# Editing a minibinder against bacterial dihydrofolate reductase

Our target was a bacterial dihydrofolate reductase.

Target sequence: MSLSIIVARAENGVIGKDNRLIWHLSDDLKRFKSLTMGHAIIMGRKTFESLPKVLPGRVHYVLTGSRDYEAPEGVRLFHSVEELLSALPEDENFVIGGEHMYREMLPYADTLYITEIRKSYEGDAFFPEFDGKDWELVEKEAASGDIPHDFCTYKRIKK

Starting binder: MTAQELFEEFERKMNAASEEEKDKVFKEYMDEYTKRFGQVVYQALDTIEHVFPDFKPKVKIFNN

Backbone model:
């Protein structure tokens, strides 16, 4: 089992404002779909409730404190990080947000797929800081368009 | 209104729309969706591509 985080963040660390993205990049959406298709996706309850439908081809693992929360068939509900991690398949699994989930799951992550947006935005949600000594940048693909950005892959350095 | 109810309304409007009207329906949906649920905009676009695979939006939904 491996745990990956996928996120786009501004130069100043912002990932959202007022619970919404403040940019979008069509190539980043394509990258998100390409990486996650056929894999488990992990999210908080708020993120799950914001989906217009369950995403095709991806099994949803949702963390919630509410034991009487109801979800559609095929959606897996969990009440602790430990329960959720224990249930993940022997494959790559993707944390897709939001801010609390990124913060909670970062200590367990093996890989970070970060779209590094080369512009700063005002916002109220942030990707957690991580120590560059613990992470190796193993892939960087520069992209351009209305906003310059880089598709970066970081791997945790095992000590 | 839940994200699912908003999407159901969008589906009904898309199914009833002429080809010329579809970009307007799409833009109205995305404007309302991002106002209410913005953290999963990519997921909404992913869903639309799945539900309406032949629809290619011509309008821009954000200025970056």

Every structure and every change in binding here was predicted by computer, not measured at the bench.

## Step 1: Ala3→Ser

We began with Ala3→Ser, in the binder's first helix, and it was predicted to be neutral. Alanine had rested against the target's Ser50. Serine kept that contact and added hydrogen bonds to the backbone of Ser50 and Leu51, perhaps only replacing bonds to water. The starting design remained the current lead.

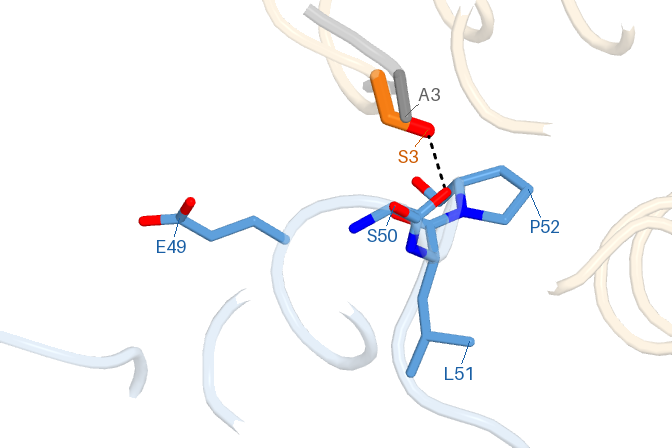
Ala3→Ser near the target's Ser50 and Leu51, with the old side chain gray, the new one orange and target residues blue. Here and below, any dashes link polar atoms that lie close in one sampled model; the text goes by what most predictions agree on, which may be fewer bonds.

## Step 2: Gly38→Ala and Gln43→Ser

Together, Gly38→Ala and Gln43→Ser were predicted to weaken binding. In the loop before the binder's third helix, alanine made a backbone hydrogen bond with the target's Asn19. Within that helix, glutamine had reached the target's Leu51 and Leu55, whereas serine reached only Leu51. The shorter side chain may have left a gap, but we could not separate the edits, and both were dropped.

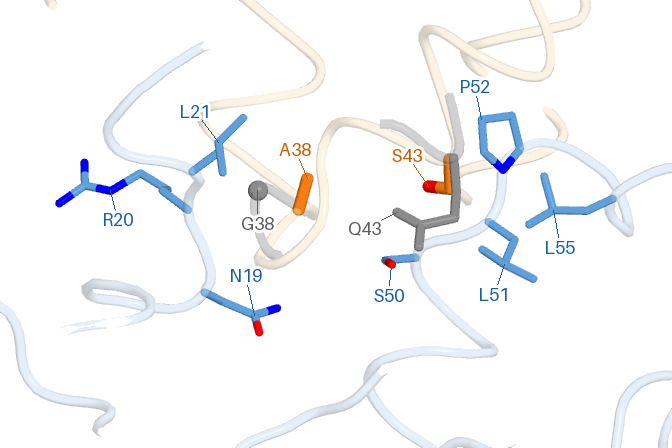
Gly38→Ala and Gln43→Ser with the target's Asn19, Arg20, Leu21, Leu51 and Leu55.

## Step 3: Gln4→Met and Asn64→Gly

Next came Gln4→Met and Asn64→Gly, a pair computed to be unfavorable. Gln4, in the first helix, had hydrogen-bonded to the backbone of the target's Leu51. Asn64, at the tip of the binder's tail, had done the same with the target's His24 while leaning on Ile147. Neither new side chain could donate such a bond, which plausibly explained the result. The current lead stood.

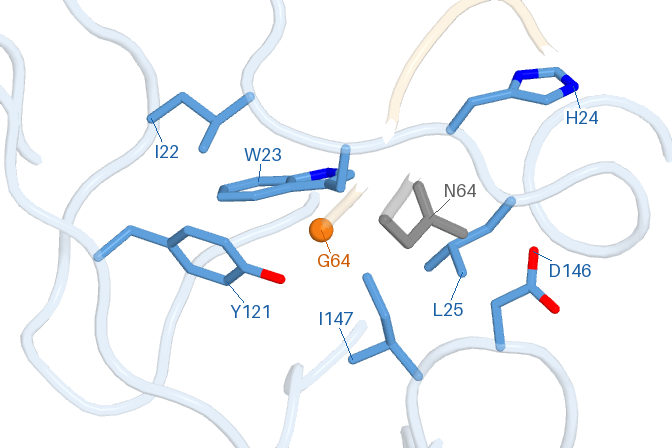
Asn64→Gly near the target's His24, Tyr121 and Ile147.

## Step 4: Gln39→Met

Gln39→Met, on its own, was predicted to improve binding. In the binder's loop, glutamine had only grazed the target's Gly98. Methionine settled against the target's Ile15, Gly16, Asn19, Arg20 and Leu21, and its backbone hydrogen-bonded with that of Asn19. A flexible, nonpolar side chain apparently suited this partly hydrophobic pocket. This design became the current lead.

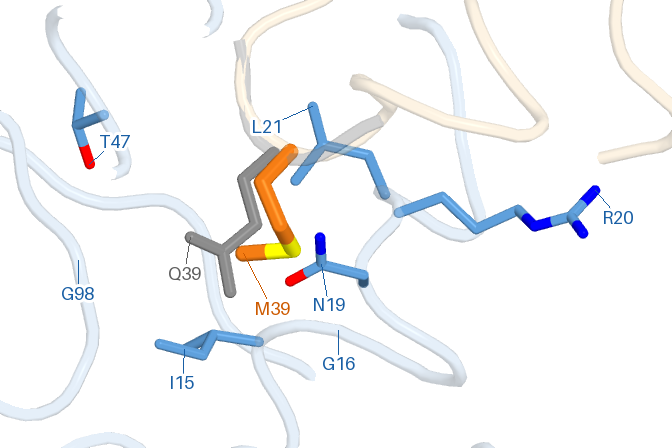
Gln39→Met with the target's Ile15, Gly16, Asn19, Arg20, Leu21 and Gly98.

## Step 5: Gln4→Lys and Gln43→Glu

With Gln4→Lys and Gln43→Glu, the design was expected to be a weaker binder. Lysine lost the hydrogen bond to the target's Leu51 backbone, while glutamate lay against the target's Phe32, Leu51 and Leu55 just as glutamine had. A salt bridge also appeared between the binder's Glu11 and the target's Lys53. The lost bond or either new charge could have been responsible, and we set the pair aside.

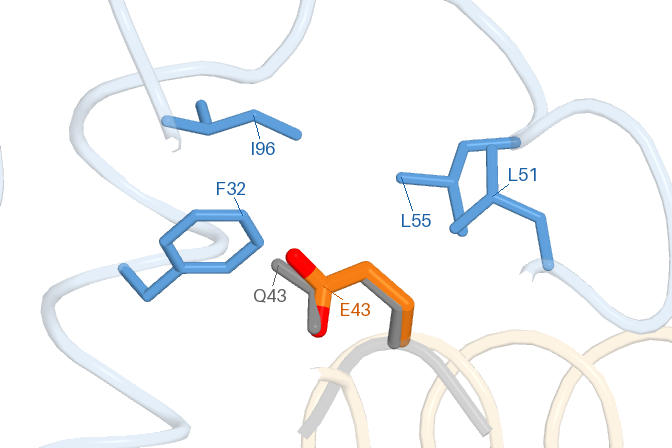
Gln43→Glu among the target's Phe32, Leu51, Leu55 and Ile96.

## Step 6: Gln4→Lys and Phe62→Trp

Pairing Gln4→Lys with Phe62→Trp was predicted to impair binding. Lysine again gave up the bond to the target's Leu51. In the tail, the larger ring touched the same target residues as before, Trp23 and His24, while the binder's Met39 slipped off the target's Ile15. Suspicion fell on the shared lysine, though it was never tested alone. Neither edit was kept.

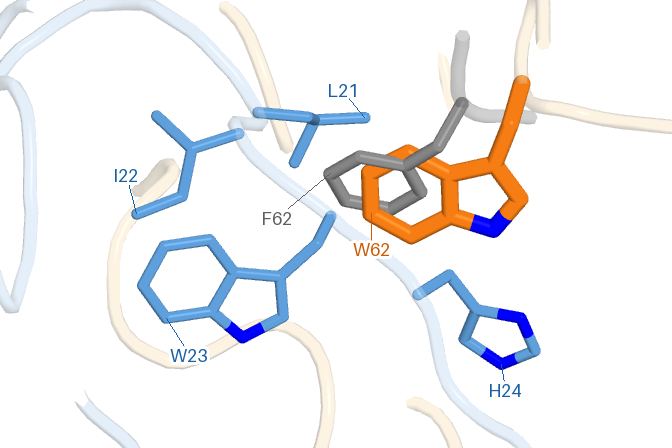
Phe62→Trp beside the target's Trp23 and His24.

## Step 7: Val40→Leu

The single edit Val40→Leu was predicted to be deleterious. Valine, in the loop, had touched the target's Ser50 and Leu51, and leucine reached Thr47 as well. But look at its neighbors: the binder's Gly38 lost its backbone hydrogen bonds with the target's Asn19 and Leu21, and Met39 lost the target's Ile15. The extra bulk seemed to displace the loop, and valine stayed.

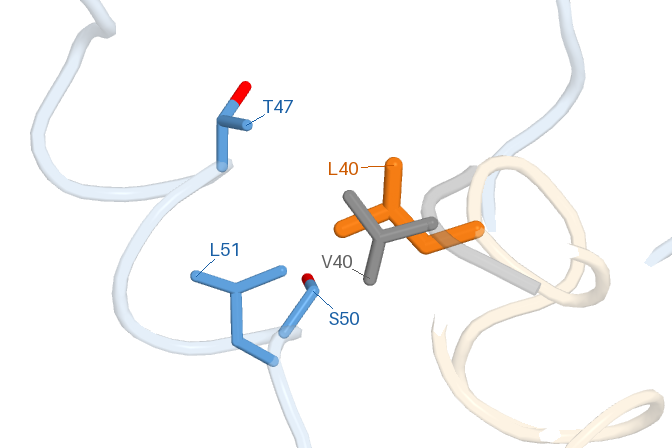
Val40→Leu with the target's Thr47, Ser50 and Leu51.

## Step 8: Lys35→Trp and Met39→Asn

Lys35→Trp with Met39→Asn was computed to be unfavorable. Lysine, in the second helix, had no lasting contact, and tryptophan now lay against the target's Arg20. Asparagine, however, merely brushed Arg20, giving up the pocket and the backbone bond that methionine had held. A short, polar side chain probably could not fill that space. We kept the current lead.

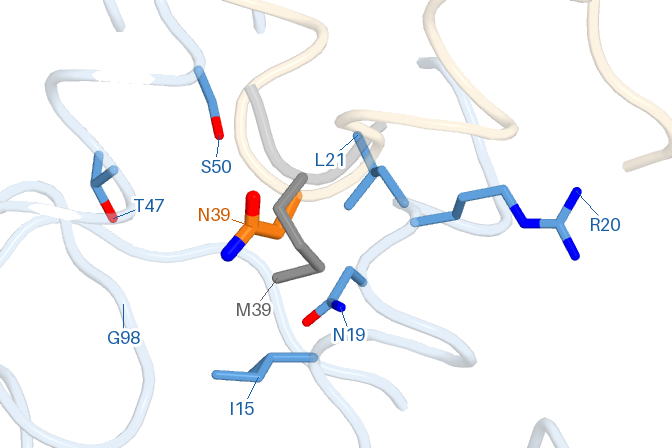
Met39→Asn near the target's Ile15, Asn19, Arg20 and Leu21.

## Step 9: Phe37→Tyr and Phe62→Val

Phe37→Tyr plus Phe62→Val was predicted to weaken binding sharply. Tyrosine, in the second helix, preserved the contact with the target's Ser50. Valine lost the hold that Phe62 had on the target's Trp23 and His24, although neighboring tail residues picked up contacts there. The binder's Met39 also lost the target's Gly16 and Leu21. The missing ring was a plausible cause, but the added hydroxyl could not be cleared, and both edits were discarded.

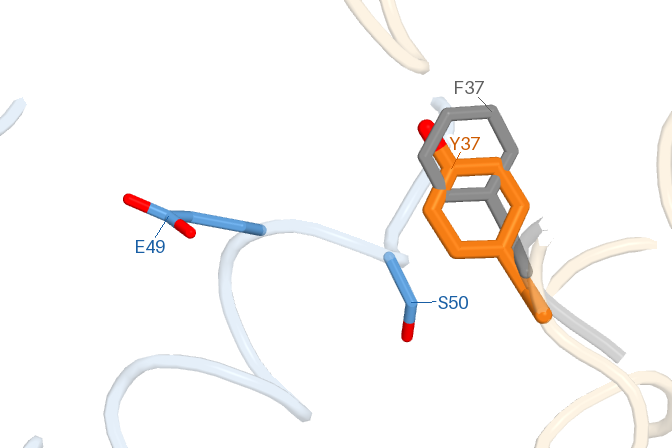
Phe37→Tyr beside the target's Glu49 and Ser50.

## Step 10: Lys35→Tyr and Gln43→Arg

The design carrying Lys35→Tyr and Gln43→Arg was expected to be a much weaker binder. Tyrosine gained only a glancing contact with the target's Arg20. Arginine traded the target's Phe32 for Thr47 and a hydrogen bond to the Ile96 backbone. Along the same helix, the binder's Ala44 and Leu45 lost the target's Pro52 and His24, respectively. A long, positive side chain may have fitted this hydrophobic site poorly. The current lead was unchanged.

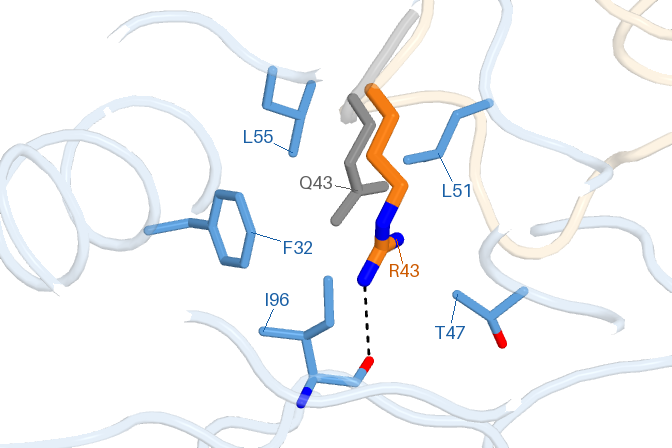
Gln43→Arg among the target's Phe32, Thr47, Leu51, Leu55 and Ile96.

## Step 11: Gln43→Glu and Thr47→Ile

Gln43→Glu and Thr47→Ile, both in the third helix, were together predicted to strengthen binding. Glutamate retained glutamine's contacts with the target's Phe32, Leu51 and Leu55. Threonine had touched only the target's Lys53, whereas isoleucine also covered Pro52 and Leu55. Replacing a hydroxyl with hydrocarbon on that greasy surface was an appealing explanation, especially given step 5, but isoleucine was never tried alone. Both edits entered the current lead.

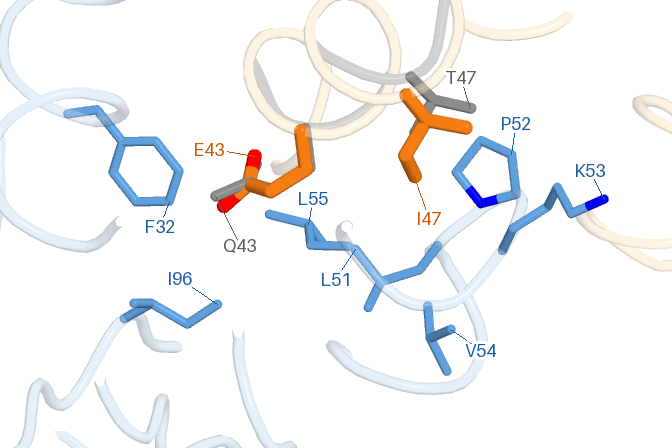
Gln43→Glu and Thr47→Ile with the target's Phe32, Leu51, Pro52, Lys53 and Leu55.

## Step 12: Ala44→Leu

Ala44→Leu was predicted to impair binding. Both side chains, projecting from the third helix, met the target's Pro52. With leucine, though, the binder's Tyr33 lost Pro52, and the links from its Gln4 and Glu11 to the target's Leu51 and Lys53 broke. Despite gains elsewhere, leucine appeared to crowd a snug spot, so alanine remained.

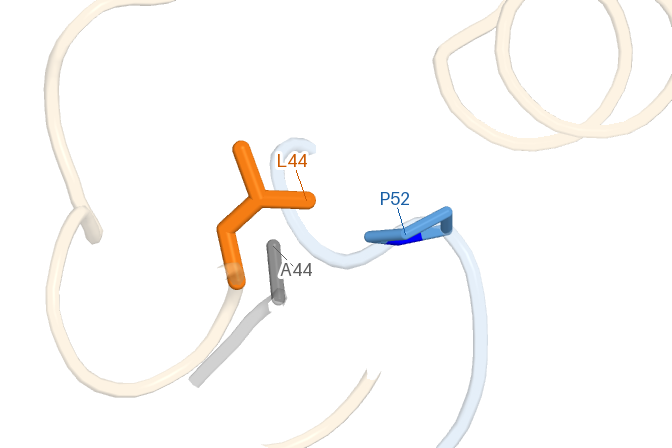
Ala44→Leu against the target's Pro52.

## Step 13: Tyr29→Trp and Met39→Tyr

Tyr29→Trp combined with Met39→Tyr was computed to be strongly unfavorable. In the second helix, tryptophan lost a faint contact with the target's Pro52. In the loop, tyrosine held only the target's Arg20, and the backbone bonds from binder positions 36, 38 and 39 to the target's Asn19 disappeared. Most likely a rigid ring could not follow methionine into the pocket, though tryptophan may have contributed. Neither was carried forward.

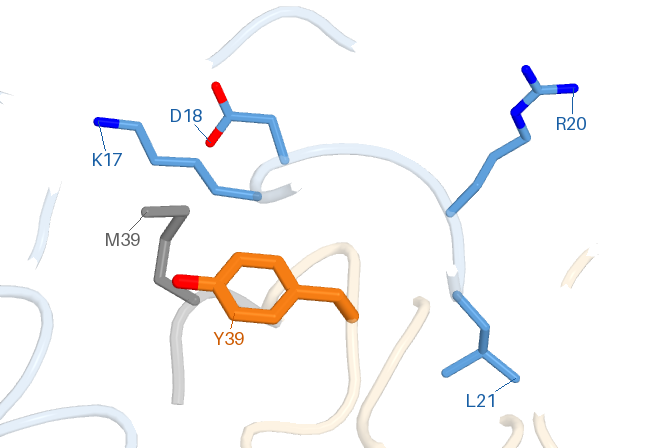
Met39→Tyr near the target's Lys17, Asp18, Arg20 and Leu21, with the old binder laid onto the new pose.

## Step 14: Arg36→Gln and Val40→Ser

Taken together, Arg36→Gln and Val40→Ser were predicted to be beneficial. Position 36, late in the second helix, lost its backbone bond to the target's Asn19. Serine exchanged valine's nonpolar contacts with the target's Ser50 and Leu51 for a hydrogen bond to Ser50. In the tail, Ile61 gained a backbone bond to the target's His24, and Phe62 reached the target's Leu25. A small, polar residue at 40 may have let the loop sit comfortably, but the credit belonged to the pair. This became the current lead, even though Gln4 had lost its bond to the target's Leu51.

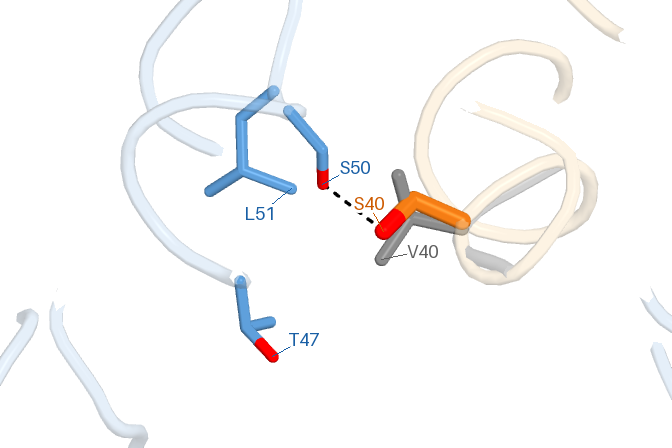
Val40→Ser with the target's Thr47, Ser50 and Leu51.

## Step 15: Ala44→Leu

On this background, Ala44→Leu was predicted to be highly deleterious. Leucine again took alanine's place against the target's Pro52, and again the binder's Tyr33 lost that proline. The binder's Val41 and Asp46 also let go of the target's His24 and Leu55, respectively. Seeing the same lone edit fare poorly on two backgrounds supported the crowding explanation, and we retained alanine.

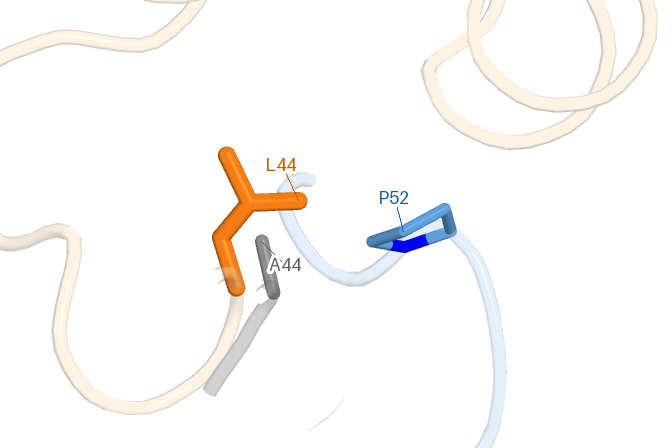
Ala44→Leu next to the target's Pro52.

## Step 16: Gly38→Val and Asp46→Leu

Gly38→Val and Asp46→Leu were jointly predicted to impair binding severely. Valine touched the target's Asp18, Asn19 and Arg20, but glycine's backbone bonds vanished, as did that of the binder's Met39. In the third helix, leucine added contacts with the target's Leu29 and Phe32 while forfeiting aspartate's salt bridge to Arg58. Extra nonpolar contact apparently could not repay those polar losses. Both edits were dropped.

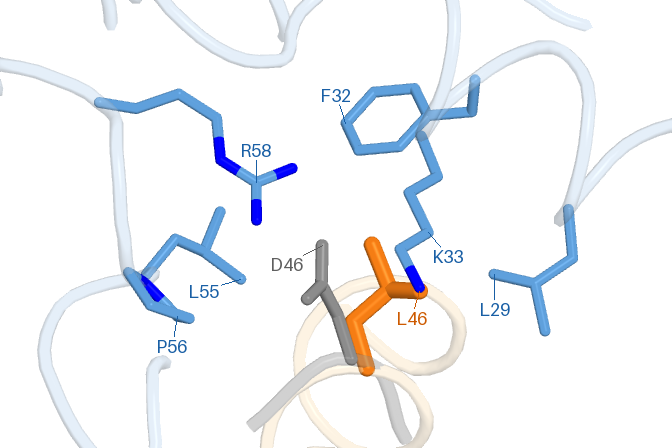
Asp46→Leu with the target's Leu29, Phe32, Lys33, Leu55 and Arg58.

## Step 17: Gln36→Asn and Asp46→Pro

Gln36→Asn with Asp46→Pro gave what was expected to be a far weaker binder. Asparagine lost only a marginal contact with the target's Asn19. Proline abandoned the target's Lys33, Leu55 and Arg58, and the binder shifted, breaking the bond from its Tyr42 to the target's Leu25 backbone. Proline carries no charge and tends to disrupt helices, making it the likelier cause. The current lead held.

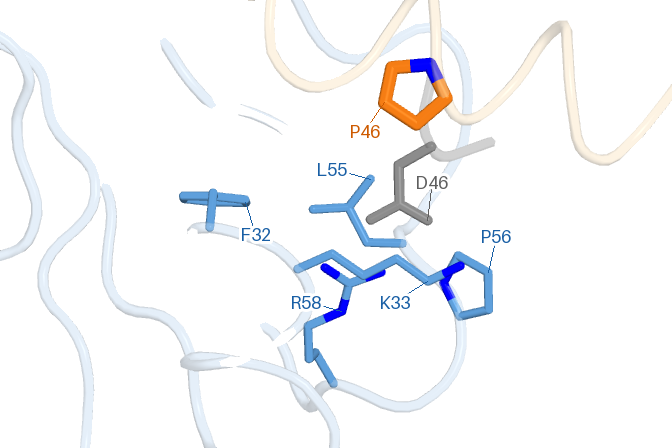
Asp46→Pro near the target's Lys33, Leu55 and Arg58.

## Step 18: Glu11→Asp and Phe37→Gln

Glu11→Asp alongside Phe37→Gln was predicted to weaken binding. In the first helix, the shorter acid lost a slight contact with the target's Lys53. Glutamine still met the target's Ser50, as phenylalanine had, while the tail lost Ile61's bond to the target's His24 and Phe62's contact with the target's Leu25. The local contacts did not really explain the outcome, and neither edit was kept.

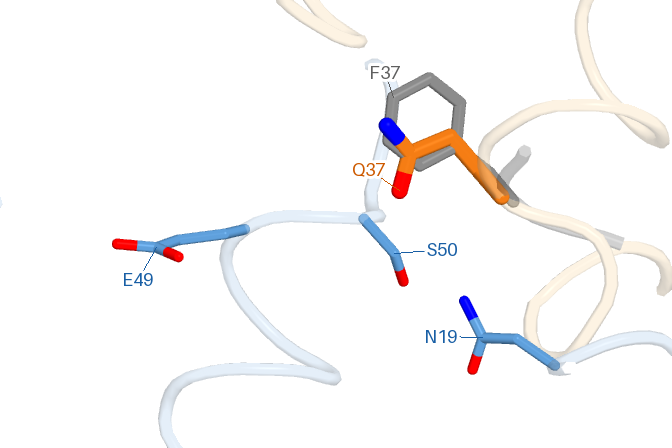
Phe37→Gln near the target's Asn19, Glu49 and Ser50.

## The overall best design and what the target wants

The best design came from step 14 and carried Arg36→Gln, Gln39→Met, Val40→Ser, Gln43→Glu and Thr47→Ile. It was expected to be a much stronger binder than the start, and its interface was modelled with confidence.

Final binder: MTAQELFEEFERKMNAASEEEKDKVFKEYMDEYTKQFGMSVYEALDIIEHVFPDFKPKVKIFNN

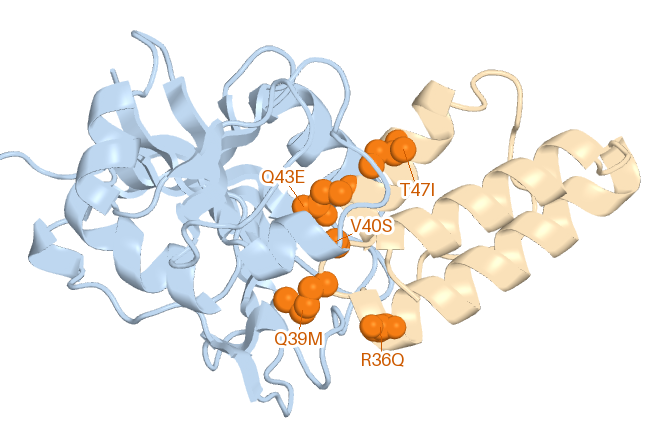
The whole final complex, with the target pale blue, the binder pale orange and the side chains that differ from the start as orange spheres.

So what should we take home? In the binder's loop, the predictions favored flexible, nonpolar methionine at 39, filling the pocket by the target's Ile15 and Leu21. This was the only gain traced to a single edit. They also favored glycine at 38, with its backbone bonds to the target's Asn19 and Leu21, and, alongside Gln36, a small serine at 40 bonding to the target's Ser50.

In the third helix, the favored design placed Glu43 against the target's Phe32, Leu51 and Leu55, small Ala44 against Pro52, and hydrophobic Ile47 across Pro52, Lys53 and Leu55. It kept an acid at 46 for the target's Arg58, and aromatic residues at 37 and 62 against the target's Ser50 and His24, respectively. The binder's Phe7, Tyr33, Tyr42 and Glu49 also carried the interface but were never varied.

The clearest things to avoid were the larger leucines at 40 and 44. With less certainty, because these edits came in pairs, the predictions also disfavored asparagine or tyrosine at 39, serine or arginine at 43, and losing the acid at 46. Above all, they favored side chains that filled the available space while leaving the loop's backbone bonds and the Arg58 salt bridge intact.